The site on the Lachnospiraceae ATP synthase delta subunit posed a problem of mixed chemistry. Its largely helical surface set leucine, isoleucine and phenylalanine side chains among serines, lysines and glutamates, so an antibody Fv had to cover nonpolar patches without stranding the polar groups beside them.

Target sequence: MVIKMQQTAVHNNAVVLSELPVERSEVSGVLKTIESEPLLMEFLMSPVIFYRKKEAVEKKISKAAGLSKTMTGFLLVMIRNHNERIIPDILREYLRLEDEKAGILKAELFYTDEGNLEADKKKAKASLEKLFPDAKFDFAVHQDKNLIGGYLVRCKNFEIDRSYKGQLRQLQNKLYGR

Starting Fv: VH: QVQLVQSGAEVKKPGSSVKVSCKASGGTILLRKVSWVRQAPGQGLEWMGWILRVLDKTNYAQKFQGRVIITADESSNTAYMELNSLKSEDTAVYYCAKRRDPDLNDDSDHYHSGLDIWGQGTMVTVSS VL: DIVLTQTPLSLPVSLGDQASISCRSSQSLLDSDGNAEFHWYLQKPGQSPKLLIYKASNRHSGVPDRFSGSGSGTDFTLKISRVEAEDLGVYFCSQDERGKTITFGAGTKLELK

This is the structural model for those sequences.
Amino acid sequence: MVIKMQQTAVHNNAVVLSELPVERSEVSGVLKTIESEPLLMEFLMSPVIFYRKKEAVEKKISKAAGLSKTMTGFLLVMIRNHNERIIPDILREYLRLEDEKAGILKAELFYTDEGNLEADKKKAKASLEKLFPDAKFDFAVHQDKNLIGGYLVRCKNFEIDRSYKGQLRQLQNKLYGR
Amino acid sequence: QVQLVQSGAEVKKPGSSVKVSCKASGGTILLRKVSWVRQAPGQGLEWMGWILRVLDKTNYAQKFQGRVIITADESSNTAYMELNSLKSEDTAVYYCAKRRDPDLNDDSDHYHSGLDIWGQGTMVTVSS
Amino acid sequence: DIVLTQTPLSLPVSLGDQASISCRSSQSLLDSDGNAEFHWYLQKPGQSPKLLIYKASNRHSGVPDRFSGSGSGTDFTLKISRVEAEDLGVYFCSQDERGKTITFGAGTKLELK
Repeated sequence: MVIKMQQTAVHNNAVVLSELPVERSEVSGVLKTIESEPLLMEFLMSPVIFYRKKEAVEKKISKAAGLSKTMTGFLLVMIRNHNERIIPDILREYLRLEDEKAGILKAELFYTDEGNLEADKKKAKASLEKLFPDAKFDFAVHQDKNLIGGYLVRCKNFEIDRSYKGQLRQLQNKLYGR
Repeated sequence: QVQLVQSGAEVKKPGSSVKVSCKASGGTILLRKVSWVRQAPGQGLEWMGWILRVLDKTNYAQKFQGRVIITADESSNTAYMELNSLKSEDTAVYYCAKRRDPDLNDDSDHYHSGLDIWGQGTMVTVSS
Repeated sequence: DIVLTQTPLSLPVSLGDQASISCRSSQSLLDSDGNAEFHWYLQKPGQSPKLLIYKASNRHSGVPDRFSGSGSGTDFTLKISRVEAEDLGVYFCSQDERGKTITFGAGTKLELK
């Protein structure tokens, strides 16, 4: 819940990071390093550990991960300013901003039948390419049997509904509308 | 690709100590827990403890608290397990094990705590 | 400490049989997200253990789809739909309380009748 109150700080720090001479690959690498060992975030978030000890650990992580001096400095400033708890969110927002610059759009595909997933994905991609002809798509797939059949895809503010539930709704509107 | 290579078999007398090494190649041991697990002949697996070297944090199973010392040396990329005051029931194969490093190029490679990389094992025999 | 109780301790089978191994935890293993850090390992004779199933139901890389894991809370099951010779060995269940302790079950020996 507190995370929503901090989204402006997350976004602003991600923008700052995007303006520094850092590589997307090193940001992705350190995020994955932190997320792949829960004890690291537990340590960073601990209120009983002095910031200088957190900084010493961060320097070791940075050295082992081969981070640039700029990336290391950014992380140390976050710790010094007591922003360590939002570091993963900042790094995720940075990656989202960089993907957006590269024309990579996140798309959510809701499907009903596992056997049709690959075909549905192909159809959804083709439909999205008509809306966003210069974009590439990163699909997150979700099963939703409430759709009855077919699929639904969302990308940005657009929704393409090819589900049986959507077809029934359209038929229902046709019968009640004049 | 991380591999764990352990030191060779040892024969020890009761009351002595043993120190088994576990050298990693293809990745660092700094950022992940290295666990030690032993197996007496014909018996099951018994977790002894782990070290997370980047935090200088260790955790030991209660049974071994006070007898086991787990360390790691960053420069040699080697973890060590020392077991003191050996008894005949400490005769076992001793394994080091850790989680595989995530693929930094695969955003779908999510955390789990399963031990997917194991050393070859070190037989320690305690006999008078 | 959490205790894992495996049953059976020995499971004689013929090749092609279905096999089922149970593991019960003395405490619930669900975290706040509903995910258990509960794992299955296979140890073949003369070899180190190998991770088979992680987080109760996820097959590790290279594990055939005849293996399936299920369960939550305190009761977990490993099933082999058609036992093959390469599946023989000792199966261990395991739990990991994120950053605390690791516990293993006593093992189940899958062996030919």

All structures and outcomes here were computed, and none was tested experimentally. Numbering runs sequentially along each chain, not by an antibody scheme. Binder residues are marked HC (heavy chain) or LC (light chain), and unmarked residues belong to the target.

Round 1 introduced HC R99K/L104F/Y111N/S113E, predicted to make a better binder than the starting Fv. In CDR-H3, HC Leu104 had rested against Gly29 and Lys32. The phenylalanine reached Gly29, Val30, Ala65 and Leu67, while its backbone hydrogen-bonded to Ser25 and Glu26. HC Asn111 lay against Lys32 instead of Ser36 and Pro38, HC Lys99 and HC Glu113 made little or no contact, and HC Lys33 gained a salt bridge to Glu37. Filling a nonpolar patch with a ring plausibly helped, although no substitution was isolated. This variant became the parent sequence.

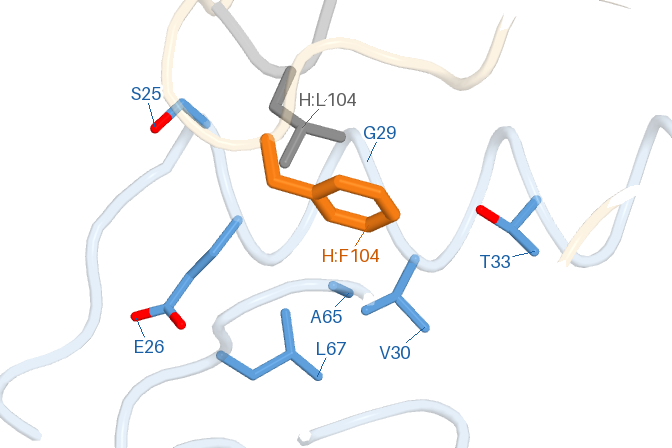
HC L104F, with the old side chain in gray, the new in orange, and target residues including Gly29, Val30, Ala65 and Leu67 in blue. Each close-up shows one of several predicted models, with close polar atoms joined by dashes; a bond that most other predictions lack is treated as absent in the text.

In round 2, the HC D106P interface was predicted to bind far worse. The aspartate had only grazed Ser25, and proline made no lasting contact, but nearby HC Phe104 lost its backbone hydrogen bonds. Proline restricts backbone geometry and may have distorted the loop. It was discarded.

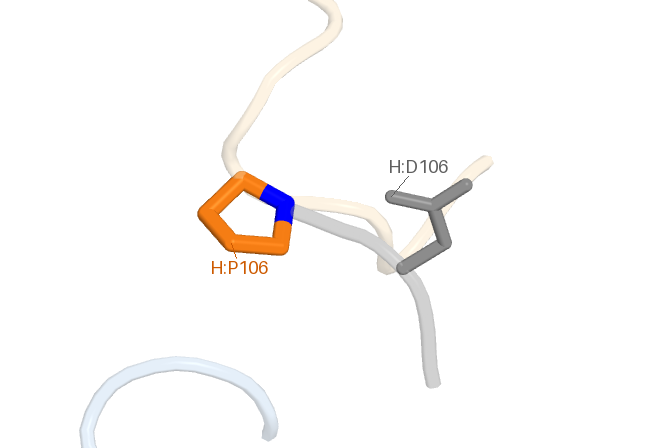
HC D106P, with no target residue near enough to be drawn.

Following HC K33P/F104I/H110E/N111Y in round 3, the complex showed impaired binding in the model. HC Pro33 touched Glu37 but could not form the lysine's salt bridge. HC Ile104 kept only Gly29, HC Glu110 made no steady contact, and HC Tyr111 met Ser36 as the pose shifted. Losing the ring and the lysine probably both mattered, and the parent sequence stayed.

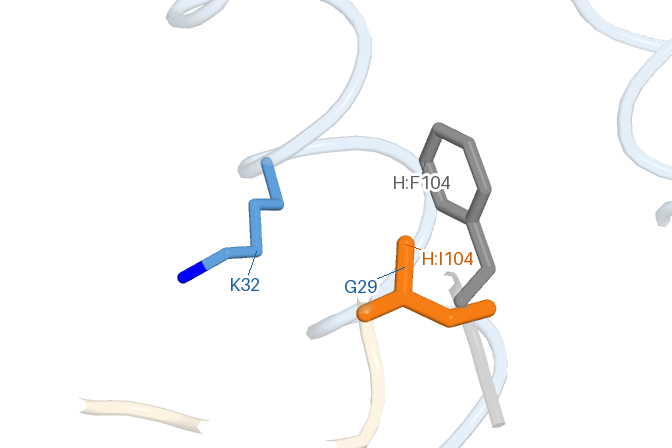
HC F104I beside Gly29 and Lys32.

Round 4 brought HC L55S/D56E, predicted to leave a far poorer binder. HC Leu55 in CDR-H2 had nestled among Leu39, Leu40, Phe43 and Val57. The Fv now adopted a different pose, with HC Ser55 hydrogen-bonded to Thr70 and HC Glu56 paired with Lys69. A small hydroxyl side chain seemed a poor substitute in that hydrophobic cluster, and the pair was dropped.

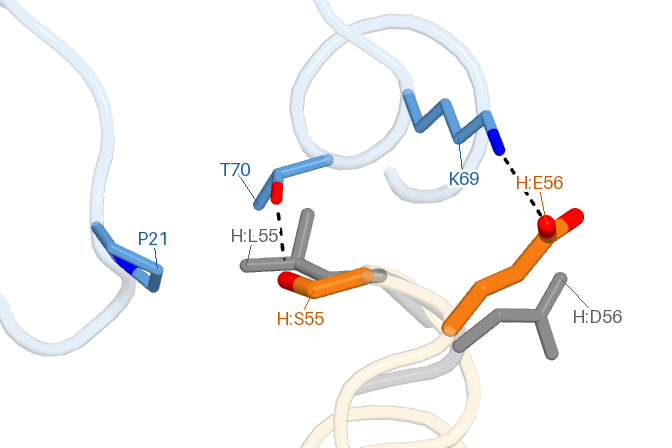
HC L55S/D56E with Pro21, Lys69 and Thr70.

For the HC R32H variant of round 5, the interface was predicted to bind better. This CDR-H1 histidine kept the arginine's hydrogen bond to Ser36 and also packed against that residue, while the backbone of HC Lys33 gained a hydrogen bond to Glu37. The compact ring apparently fitted more closely than the long, flexible arginine. It joined the parent sequence.

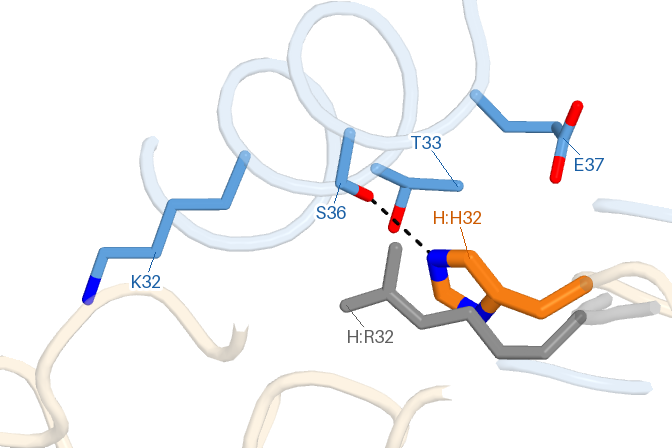
HC R32H among Lys32, Thr33, Ser36 and Glu37.

After HC D109H/N111L in round 6, computed binding was impaired. HC Asp109 had made a backbone hydrogen bond to Lys32, whereas the histidine lay against Ala140, and HC Leu111 settled on Glu35. The pose shifted, costing HC Phe104 its backbone hydrogen bonds and HC Leu55 its contact with Val57. The new contacts apparently did not compensate, and neither substitution was kept.

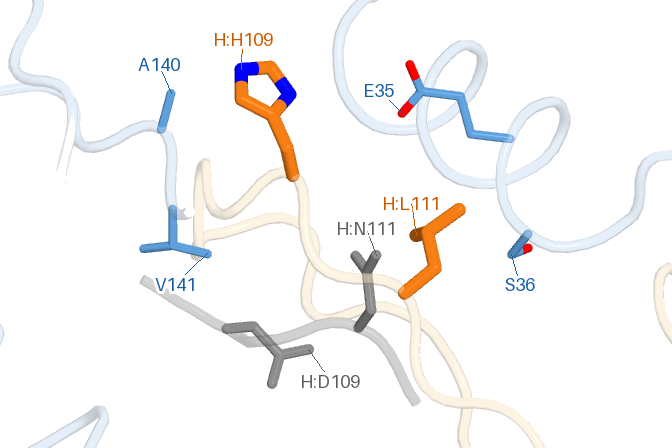
HC D109H/N111L with Glu35, Ser36, Ala140 and Val141.

Against the parent sequence, HC L52F with LC K100R was predicted to give a better binder in round 7. HC Phe52 retained the leucine's contacts with Glu37 and Leu39 and extended to Leu40. In CDR-L3, where the lysine had found no steady partner, LC Arg100 formed a salt bridge with Glu42. Either the broader packing or the new ion pair could have been responsible. Both were carried forward.

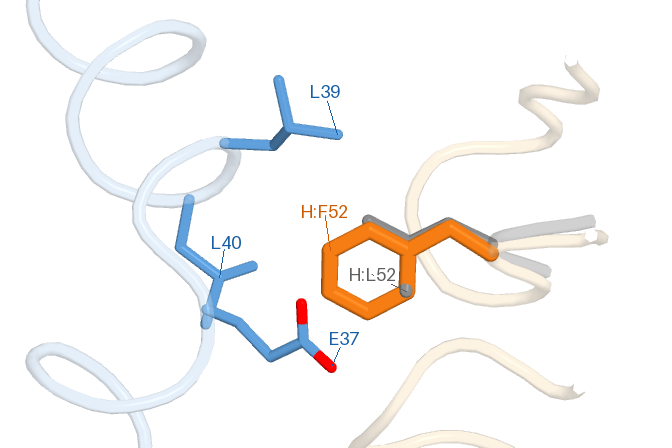
HC L52F beside Glu37, Leu39 and Leu40.

In round 8, the HC D56E/D107E interface was predicted to bind about as well as before. HC Glu56 gained a salt bridge to Lys60, and HC Glu107 preserved the aspartate's salt bridge to Arg24 and hydrogen bond to Ser28. The added ion pair brought no evident benefit, perhaps because water competed for it. This tolerance also pointed to HC L55S as the likelier culprit in round 4. The parent sequence was retained.

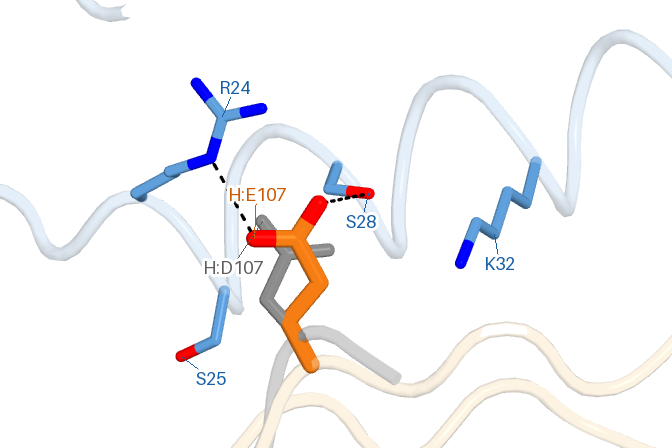
HC D107E with Arg24, Ser25, Ser28 and Lys32.

Following LC E37Y in round 9, modelled binding was essentially unchanged. Neither side chain at this CDR-L1 position engaged the target steadily, although LC Arg98 gained a hydrogen bond to the Glu35 backbone. The tyrosine was not adopted.

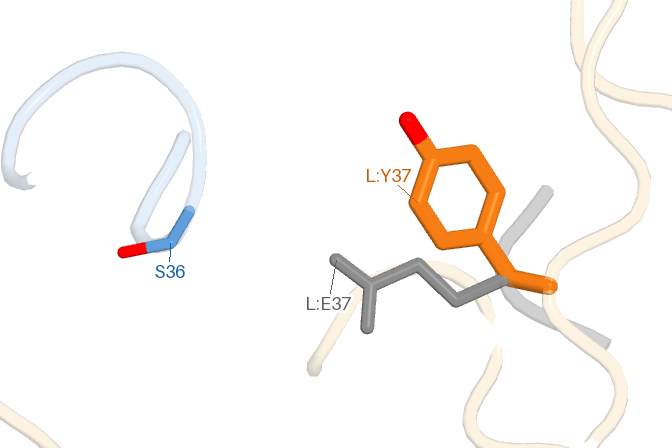
LC E37Y near Ser36.

Round 10 tested HC L55Q/D107G, predicted to leave a poorer binder. HC Gln55 hydrogen-bonded to the Leu39 backbone and touched Phe43, but gave up Leu40 and Val57. HC Gly107 had no carboxylate to offer Arg24 or Ser28. Nonpolar packing and polar pairing were lost together, so their costs could not be separated. Both substitutions were rejected.

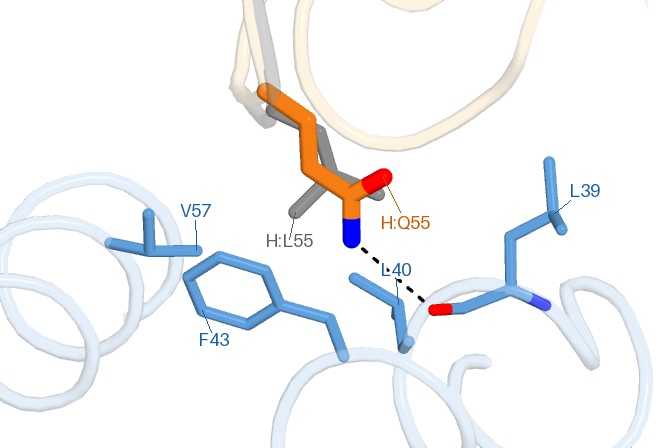
HC L55Q with Leu39, Leu40, Phe43 and Val57.

For HC F52Q/L55I/P102A/E113Y in round 11, the interface was expected to bind worse. HC Gln52 only brushed the residues that phenylalanine had covered, and HC Ile55 held Leu39 and Phe43 but missed Leu40 and Val57. HC Ala102 kept the proline's contacts with Gly29 and Lys32, while HC Tyr113 found none. Thinner CDR-H2 packing was a likely cause, suggesting that shape mattered as well as hydrophobicity. The parent sequence stood.

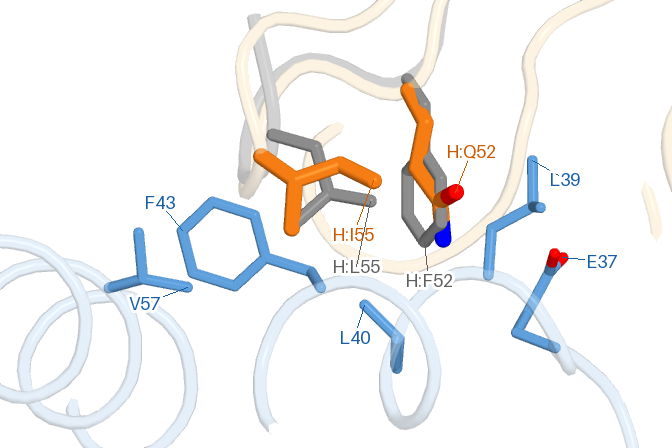
HC F52Q/L55I with Glu37, Leu39, Leu40, Phe43 and Val57.

With HC F104Y/H110K/N111I and LC G99P in round 12, the complex showed about the same predicted binding. HC Tyr104 reproduced the phenylalanine's contacts and added a hydrogen bond to Thr33, while the other positions had little or no contact before or after. The patch seemed to accept either ring, but the set was not carried forward.

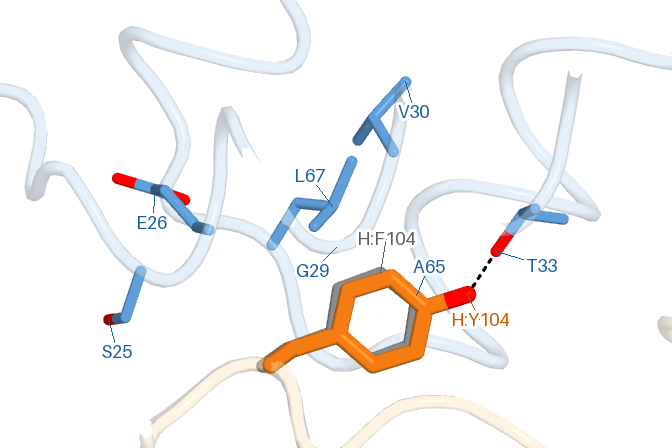
HC F104Y with target residues including Gly29, Val30, Thr33, Ala65 and Leu67.

In round 13, HC N105T was predicted to leave the binder much as it was. Asparagine and threonine each merely skimmed Ser25, consistent with a peripheral side chain. The asparagine stayed.

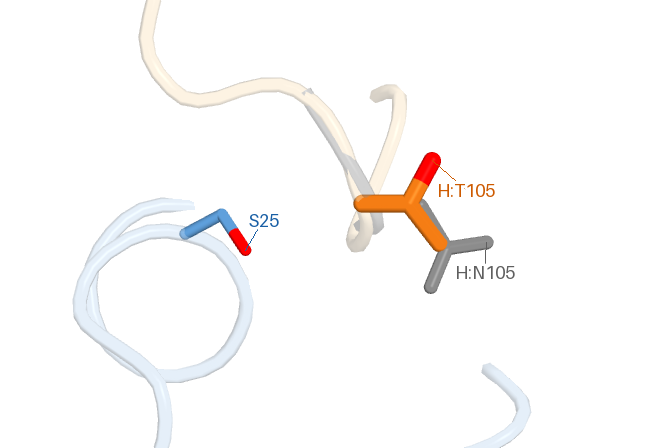
HC N105T beside Ser25.

The HC T28I/L31G interface of round 14 was computed to bind far worse. HC Leu31 had covered Ile61, Ala64 and Ala65; glycine lost that packing, and HC Ile28 only grazed the alanines. The neighbors loosened too, with HC Leu30 leaving Ala64 and HC His32 losing Ser36 and Glu37. Removing the leucine probably unseated CDR-H1, and the pair was discarded.

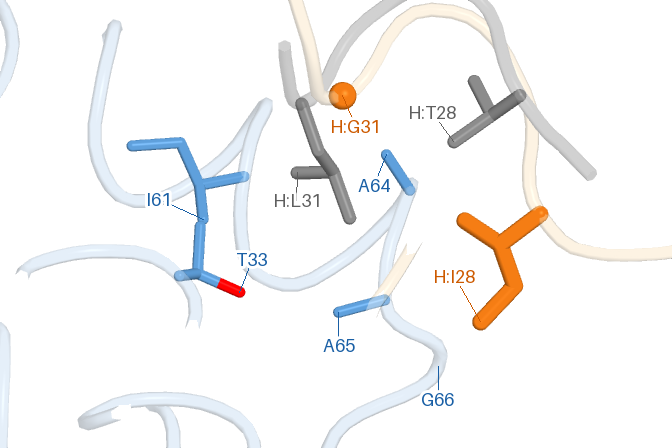
HC T28I/L31G with Thr33, Ile61, Ala64, Ala65 and Gly66.

Following HC D106E in round 15, predicted binding was about unchanged. Glutamate, like aspartate, made only glancing contact with Ser25. This fitted the idea that proline had disturbed the backbone in round 2, although the acidic charge could also have mattered. The substitution was not kept.

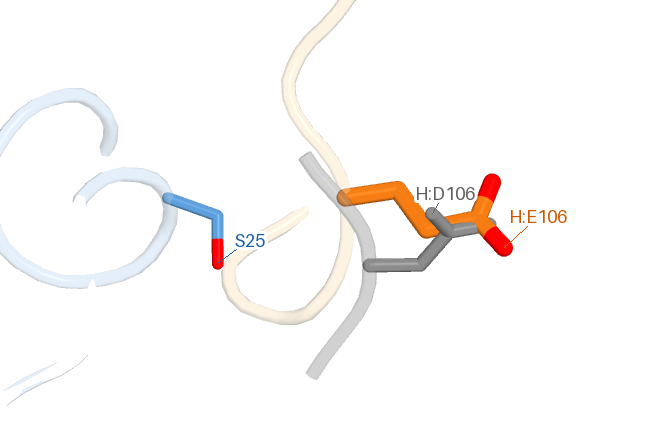
HC D106E beside Ser25.

The best design was therefore the round 7 variant, carrying HC R32H/L52F/R99K/L104F/Y111N/S113E and LC K100R. It was predicted to bind far better than the starting Fv, with a confidently modelled interface.

Final Fv: VH: QVQLVQSGAEVKKPGSSVKVSCKASGGTILLHKVSWVRQAPGQGLEWMGWIFRVLDKTNYAQKFQGRVIITADESSNTAYMELNSLKSEDTAVYYCAKKRDPDFNDDSDHNHEGLDIWGQGTMVTVSS VL: DIVLTQTPLSLPVSLGDQASISCRSSQSLLDSDGNAEFHWYLQKPGQSPKLLIYKASNRHSGVPDRFSGSGSGTDFTLKISRVEAEDLGVYFCSQDERGRTITFGAGTKLELK

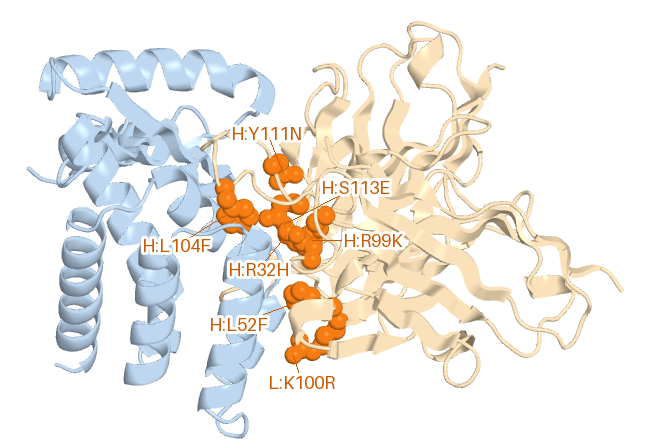
The final complex, with the target in pale blue, the binder in pale orange and the side chains that differ from the start as orange spheres.

The predictions favored a binder that covered the target's nonpolar patches with well-fitted side chains: leucine at HC 31 against Ile61, Ala64 and Ala65; phenylalanine at HC 52 and leucine at HC 55 over the Leu39, Leu40, Phe43 and Val57 cluster; and phenylalanine or tyrosine at HC 104 against Gly29, Val30, Ala65 and Leu67. Around these, they favored histidine at HC 32 for Ser36, lysine at HC 33 for Glu37, an acid at HC 107 for Arg24 and Ser28, and arginine at LC 100 for Glu42. Apart from the histidine, these preferences came from combined substitutions and were correspondingly less certain.

The predictions disfavored proline at HC 106, along with variants that put glycine, polar or β-branched residues in the nonpolar anchor positions, removed the paired charges, or shifted the pose. Conservative peripheral substitutions and extra polar contacts at the rim generally brought no computed gain.